Student: How does a binder grip a site where leucines, alanines and glycines lie next to lysines and an aspartate? Nonpolar surface has to be covered without leaving charges or backbone groups short of partners. The target is a bacterial DUF2780 domain-containing protein, and the binder is a 68-residue minibinder.

Target sequence: MELIEMLTSQLGVTEEQAKGGSGLIFKMAKDKLQGEEFSQVADAVPDIEGMISSAPKAGVIGGLTSLLGGKAGHLAGLASGFKHLDLGGDMVGKFVPVILSFVQSKGGEGVKNILEKVMK

Starting binder: MTLVERGAEEVSAFYEFYMFAKENAEEYELELVREYESDFLRLKRAIYNMLNDEERIEFLRLFREAIQ

The predicted pose of the binder on its target:
């Protein structure tokens, strides 16, 4: 898959880390976006549901970070999920630009803006 | 994994995210970075407040070790 190749080549992560990290980000997008908005993102991303299913489960992720609530709770949960993939929390900031670039190339600026809204 | 260990791992993960954002922020992102800093401190305090005295000592030790 082109996105997985972009992540592995640009960030030096394994295919499993690329798939799992992307899955966590898309899971958050699925949970936060309205169905029509997420459908537009999904149209740009082949096998998005497969990546989401590969993401680490939300056990620890959903626990203590929920104390923050809102966007901060989601971002902290995302960073914690990356640790389950043996990735630093800093890798969230590195994954996002690659994913946004990919989504823009497939679905245009509008779809990129929809996904970018989740990260704020 | 104990509550203390989970807390330290989650707080350090968010610290790493925040520090990366801070180190790479453009001018127009500086307010967002300040929000991340505030959120990090709120998470750390919320977890700290859940713990007893012995757990707090261990939590801070694990957090400092994780962010070396």

Tutor: The binder lays its first two helices against that mostly helical site. All the structures here are computed, and so are the effects on binding, none of which has been tested by experiment. Each mutant is compared with the running best, initially the starting design.

Student: Binder Glu16, in helix 1, forms a salt bridge with target Lys83 and touches Gly89, hydrogen bonding to its backbone. It also lies near the like-charged target Asp90. What does E16W do?

Tutor: Predicted binding is reduced. Tryptophan still touches target Gly89, and new contacts appear from binder Glu9 to target Lys83 and from binder Phe17 to Gly89. These apparently cannot repay the lost salt bridge and hydrogen bond.

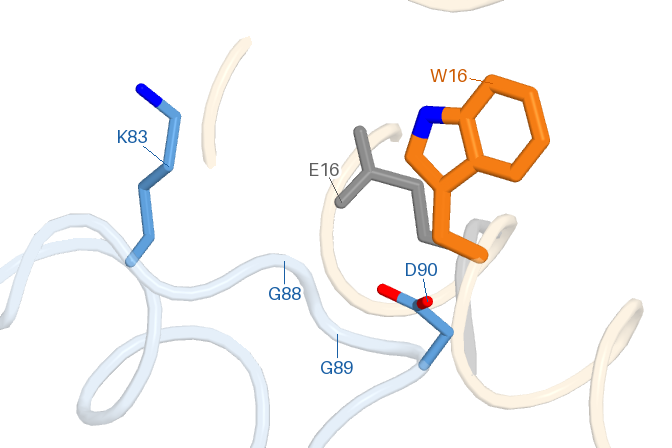
E16W is shown with the old side chain in gray, the new one in orange, and target Lys83, Gly88, Gly89 and Asp90 in blue. Here and below, any dashes link polar atoms that lie close in one sampled model; a bond that most other predictions lack is treated as absent in the text.

Student: And E16R, which reverses the charge between target Lys83 and Asp90?

Tutor: It is expected to hurt badly, and the model finds no reliable placement for the binder. Any attraction to Asp90 is probably outweighed by confronting Lys83 with a positive charge where it had a partner.

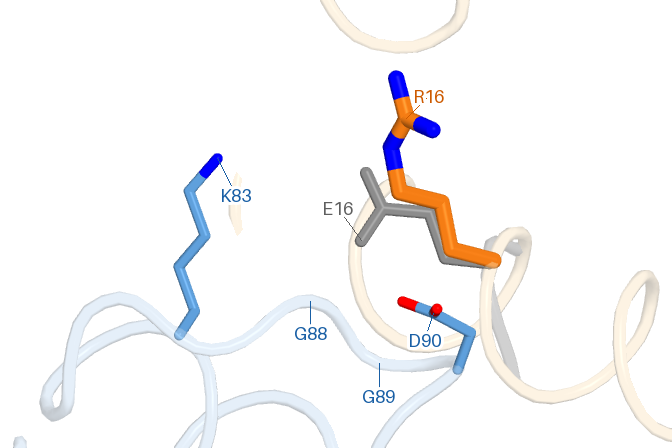
E16R is shown beside target Lys83, Gly88, Gly89 and Asp90.

Student: A turn along helix 1, Phe20 rests against target Asp90, Gly93 and Lys94. How does F20W fare?

Tutor: This mutant is less likely to bind, by the model. Tryptophan meets the same residues, so the contacts do not explain the loss. Its larger ring may simply fit less well.

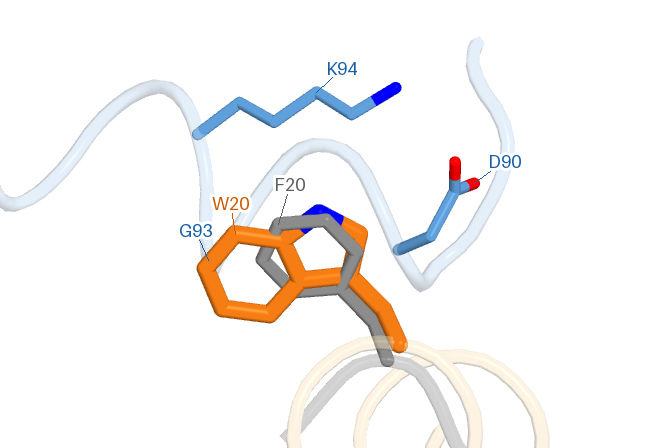
F20W appears with target Asp90, Gly93 and Lys94.

Student: Binder Phe17, also in helix 1, contacts target Leu75 and Val92. What about F17R?

Tutor: That is predicted to destabilize the complex severely, leaving no trustworthy bound arrangement. Leucine and valine side chains cannot compensate a charge, so putting arginine against them is probably costly.

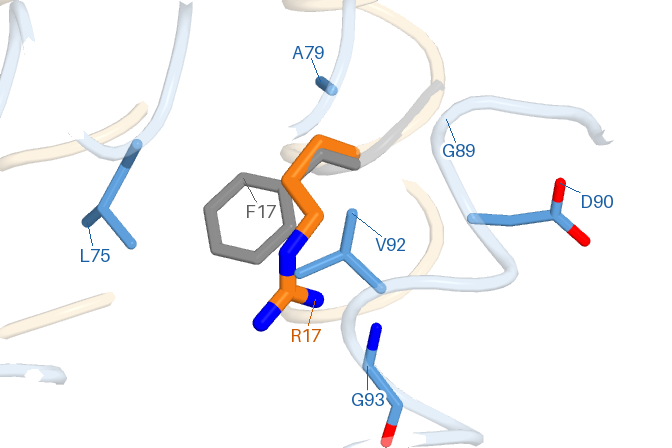
F17R is laid onto the earlier design's pose, near target Leu75, Ala79 and Val92.

Student: Glu10, on binder helix 1, touches target Leu64 and Thr65 and hydrogen bonds to the Thr65 backbone. What follows from E10S?

Tutor: The change is expected to hurt. Serine touches target Ile61 instead, and the hydrogen bond disappears. It seems too short to reach glutamate's partners.

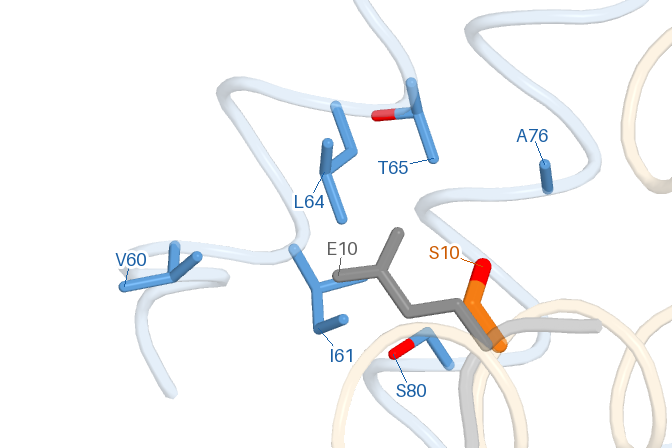
E10S is drawn with target Ile61, Leu64 and Thr65.

Student: Binder Ala13 sits in helix 1 against target Ala79 and Lys83. What happens with A13L?

Tutor: Predicted binding is sharply reduced, and the binder's position becomes uncertain. A methyl group lets helices approach closely, whereas leucine may hold them apart.

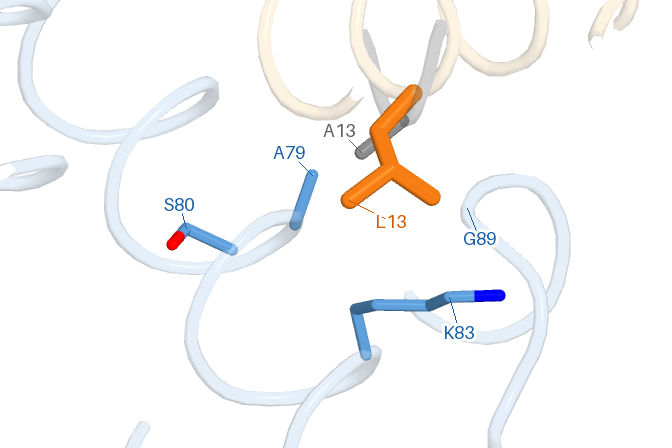
A13L is shown among target Ala79, Ser80, Lys83 and Gly89.

Student: Back at binder Phe20, F20K would put a positive charge where the ring meets target Asp90, Gly93 and Lys94. How does that go?

Tutor: By the model, the mutant is far less likely to bind. No dependable complex emerges to support a salt bridge with Asp90. Glycine leaves the target helix's backbone exposed, and a flat ring probably covers it better than a flexible, charged chain.

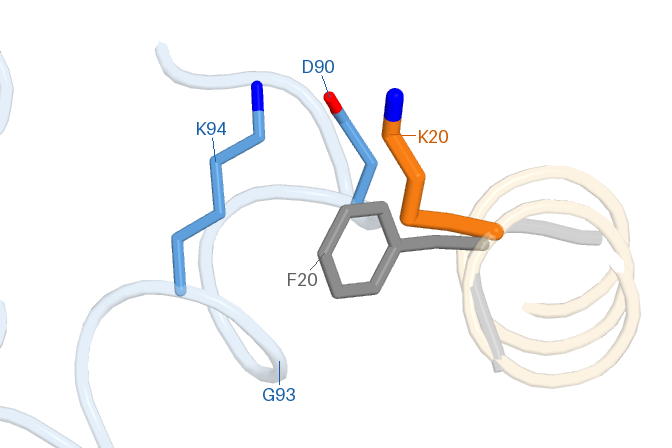
F20K is overlaid on the earlier design's pose, with target Asp90, Gly93 and Lys94.

Student: What of A13Y, an aromatic ring replacing the binder's methyl beside target Ala79 and Lys83?

Tutor: It is predicted to destabilize the complex greatly. The model cannot settle on a docking, and crowding is the likely cause, as with leucine.

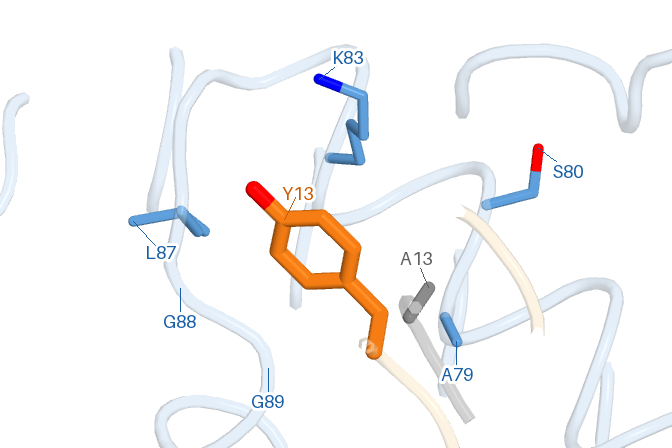
A13Y appears near target Ala79, Ser80, Lys83 and Leu87.

Student: And F17D, which swaps the binder's ring against target Leu75 and Val92 for a short acid?

Tutor: Predicted binding is heavily reduced, with no credible bound structure. Both signs of charge fare poorly here, which suggests that this patch needs nonpolar cover.

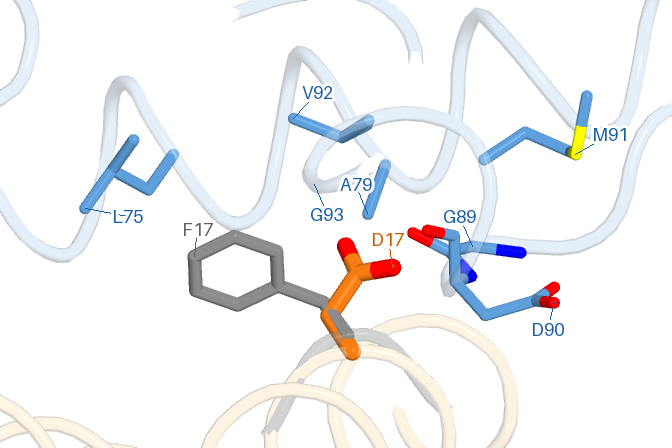
F17D is placed on the earlier design's pose, beside target Leu75, Ala79 and Val92.

Student: On binder helix 2, Leu43 touches target Thr65 and Leu68. What does L43F do?

Tutor: Predicted binding is improved, and this mutant becomes the running best. Phenylalanine keeps those contacts and also reaches target Leu64, while binder Glu10 gains a contact with target Gly62. The broader side chain probably fills the space between the target leucines more completely while staying nonpolar.

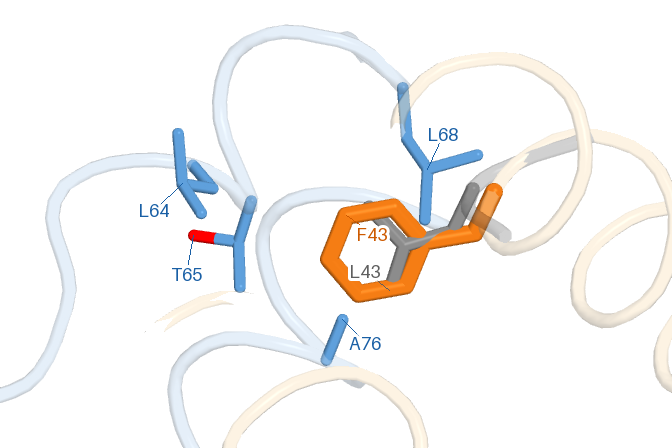
L43F is shown with target Leu64, Thr65, Leu68 and Ala76.

Student: With L43F carried forward, consider Ala46 on the same helix, which only grazes target Leu67. How does A46K compare?

Tutor: It is predicted to stabilize the complex, so the running best is now L43F/A46K. Lysine lies against target Leu67, with no salt bridge evident. Its methylene chain likely supplies nonpolar contact beyond alanine's reach, while the charged tip can stay in water.

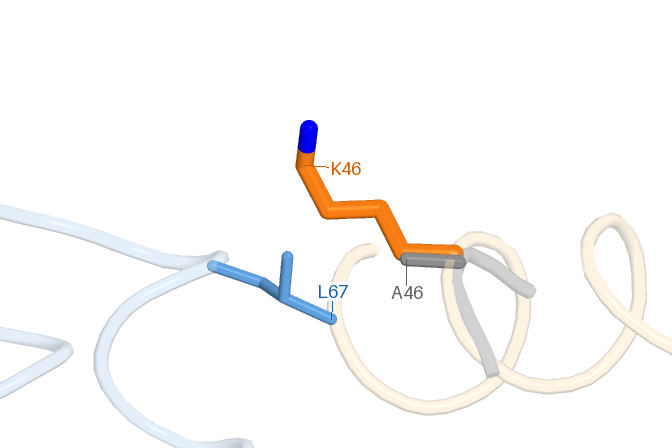
A46K is drawn next to target Leu67.

Student: On that background, what about E16N? It puts a neutral amide in place of the binder glutamate that pairs with target Lys83 and bonds to the Gly89 backbone.

Tutor: That is expected to hurt. Asparagine still touches Gly89 but makes neither polar interaction, and target Lys83 loses its contact with binder Ala13 while gaining one with Glu9. Together with the tryptophan and arginine mutants, this suggests that glutamate's interactions are worth more than any repulsion from target Asp90 costs.

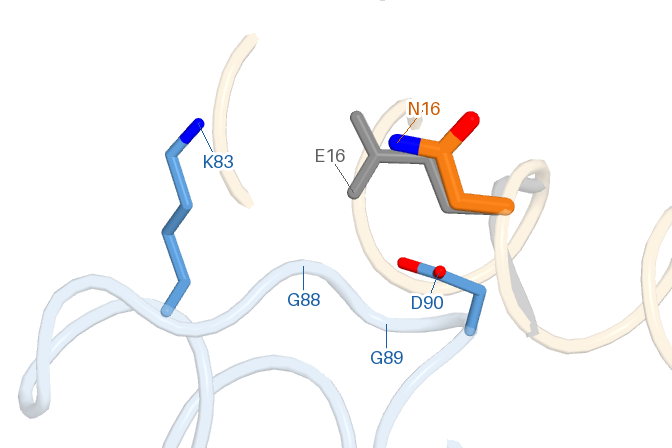
E16N appears with target Lys83, Gly88, Gly89 and Asp90.

Student: How does F20K fare in this running best, again removing the ring that covers target Asp90, Gly93 and Lys94?

Tutor: Once more, predicted binding is greatly reduced and the binder has no well-defined position. The added contacts on helix 2 apparently cannot make up for losing this ring.

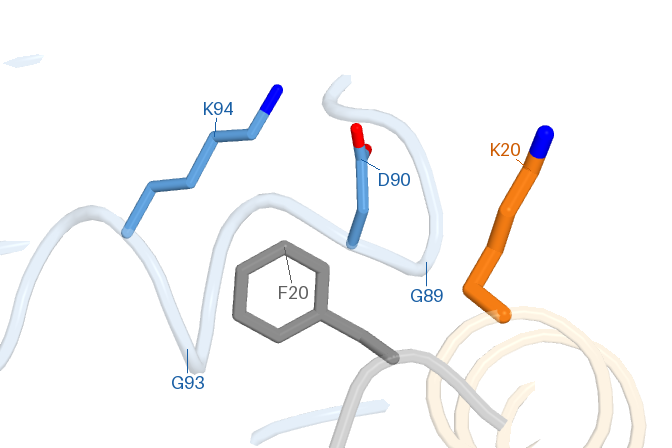
F20K is shown near target Gly89, Asp90, Gly93 and Lys94.

Student: F17Q offers target Leu75 and Val92 a polar but uncharged side chain in place of phenylalanine. What is the prediction?

Tutor: The mutant is much less likely to bind, by the model, which yields no convincing complex. Charge alone therefore cannot explain the results at binder position 17. Arginine, aspartate and glutamine all remove a large hydrophobic face, and that is the likelier common cause.

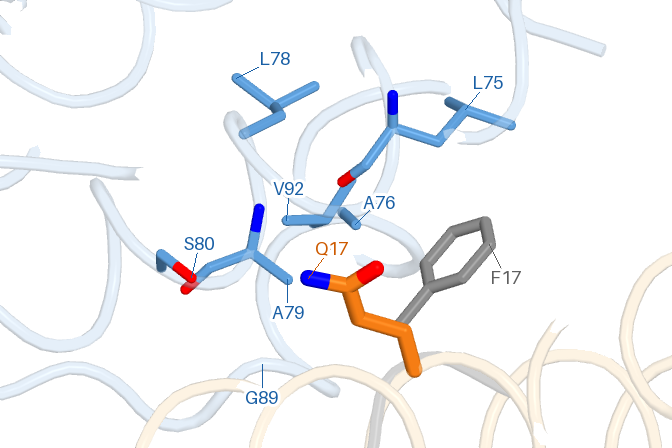
F17Q is superimposed on the earlier design's pose, with target Leu75, Ala79 and Val92.

Student: In the running best, binder Glu10 touches target Gly62, Leu64 and Thr65, and hydrogen bonds to the backbone of Gly63, Leu64 and Thr65. What does E10K do?

Tutor: It is predicted to destabilize the complex. Lysine keeps contact with target Leu64 and hydrogen bonds to target Ser80, but the backbone bonds vanish, as does binder Arg6's contact with Leu64. The target passes from a loop into a helix here, and such places often expose backbone NH groups. A carboxylate can accept hydrogen bonds from them and lysine cannot, which may explain the preference.

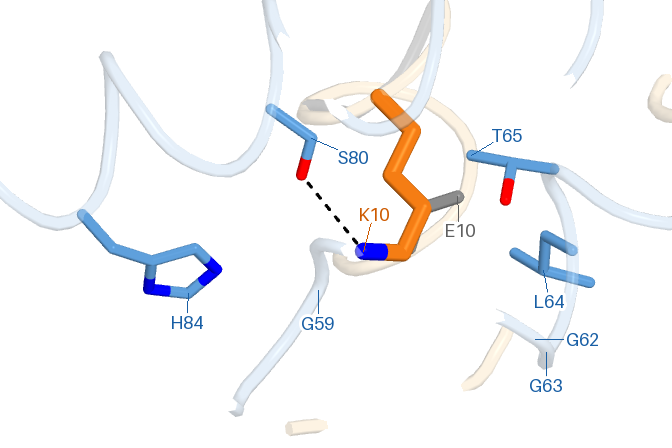
E10K is drawn with target Gly62, Gly63, Leu64, Thr65 and Ser80.

Student: And E10T, putting a hydroxyl where that glutamate reaches toward the target backbone?

Tutor: It is expected to hurt a great deal. Threonine only brushes target Leu64, Thr65 and Ser80. Binder Arg6 loses touch with target Leu64, and binder Leu32 with target Lys120, although binder Lys46 gains a hydrogen bond to the target Leu67 backbone. Short reach is again a plausible cause, but serine's milder loss comes on a different background, so the two are not directly comparable.

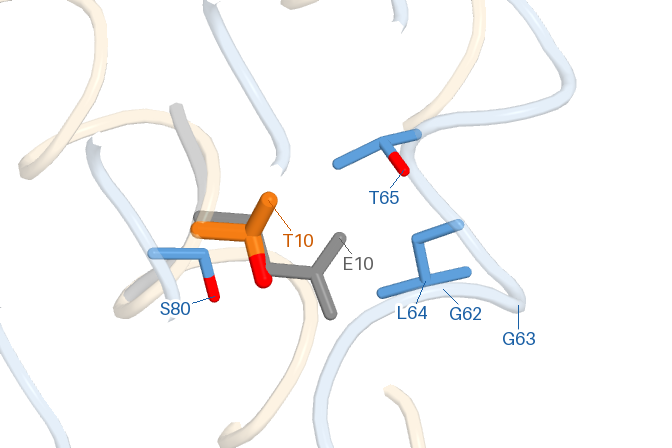
E10T is shown beside target Gly62, Gly63, Leu64, Thr65 and Ser80.

Student: What does A13Y do in the running best, where the binder's alanine still meets target Ala79 and Lys83?

Tutor: Predicted binding is strongly reduced. This time tyrosine is placed against target Ala79, Ser80 and Lys83, and binder Lys46 hydrogen bonds to the target Leu67 backbone, but binder Glu10 loses its packing against target Thr65. The ring probably makes room for itself by shifting the interface, so added local contacts need not mean a better fit.

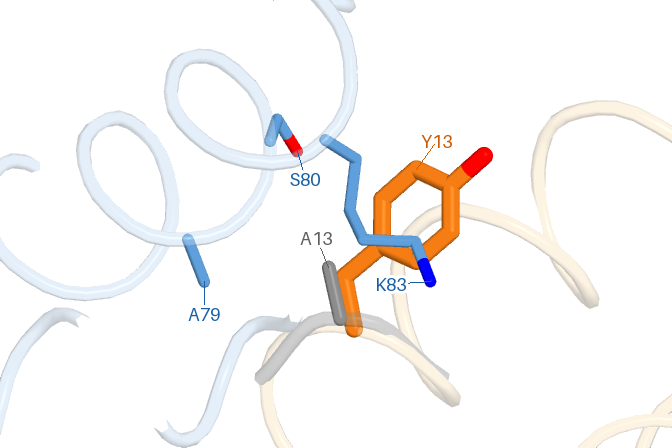
A13Y appears with target Ala79, Ser80 and Lys83.

Student: Binder Leu32, in helix 2, leans on Lys120 at the end of the target chain. What about L32F?

Tutor: Predicted binding is essentially unchanged, and the running best keeps its leucine. Phenylalanine touches the same Lys120. A terminal lysine is likely to be mobile and may accommodate either side chain.

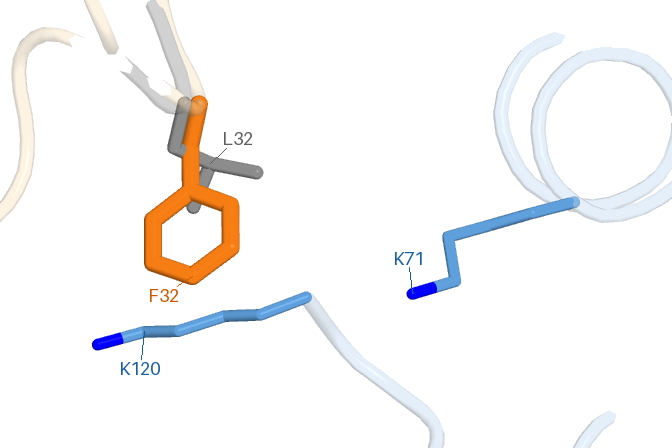
L32F is shown with target Lys71 and Lys120.

Student: Which design is best overall?

Tutor: It is L43F/A46K, whose predicted binding is greatly improved over the start and whose interface is modeled with confidence.

Its sequence is: MTLVERGAEEVSAFYEFYMFAKENAEEYELELVREYESDFLRFKRKIYNMLNDEERIEFLRLFREAIQ

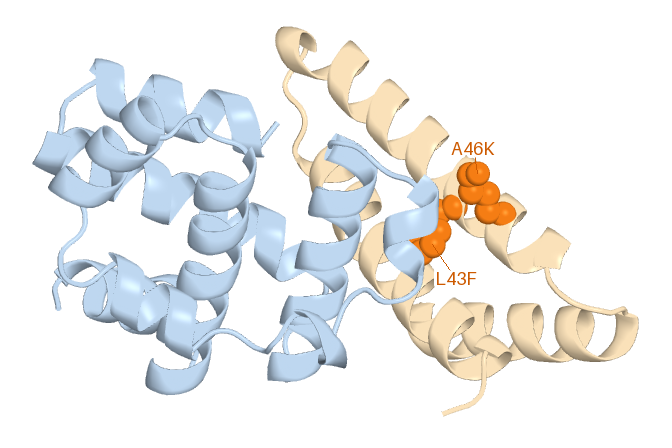
The whole final complex shows the target in pale blue and the binder in pale orange, with the L43F/A46K side chains as orange spheres.

Student: So what does this target want from a binder?

Tutor: On binder helix 1, the predictions favor glutamate at position 10 to meet the target backbone from Gly63 to Thr65, and at 16 to pair with target Lys83. They favor a small alanine at 13, phenylalanine at 17 against target Leu75 and Val92, and phenylalanine at 20 over target Gly93.

On binder helix 2, they favor fuller cover of the target's leucines, with phenylalanine at 43 for Leu64 and Leu68, and lysine's long chain at 46 for Leu67. Binder position 32 accepts leucine or phenylalanine. Binder Phe14 and Tyr36 also touch target Leu75, but no mutant tests their importance.

The binder changes to avoid, by these predictions, are added bulk at 13, polar or charged side chains at 17, lysine or tryptophan at 20, and the loss of glutamate at 10 or 16.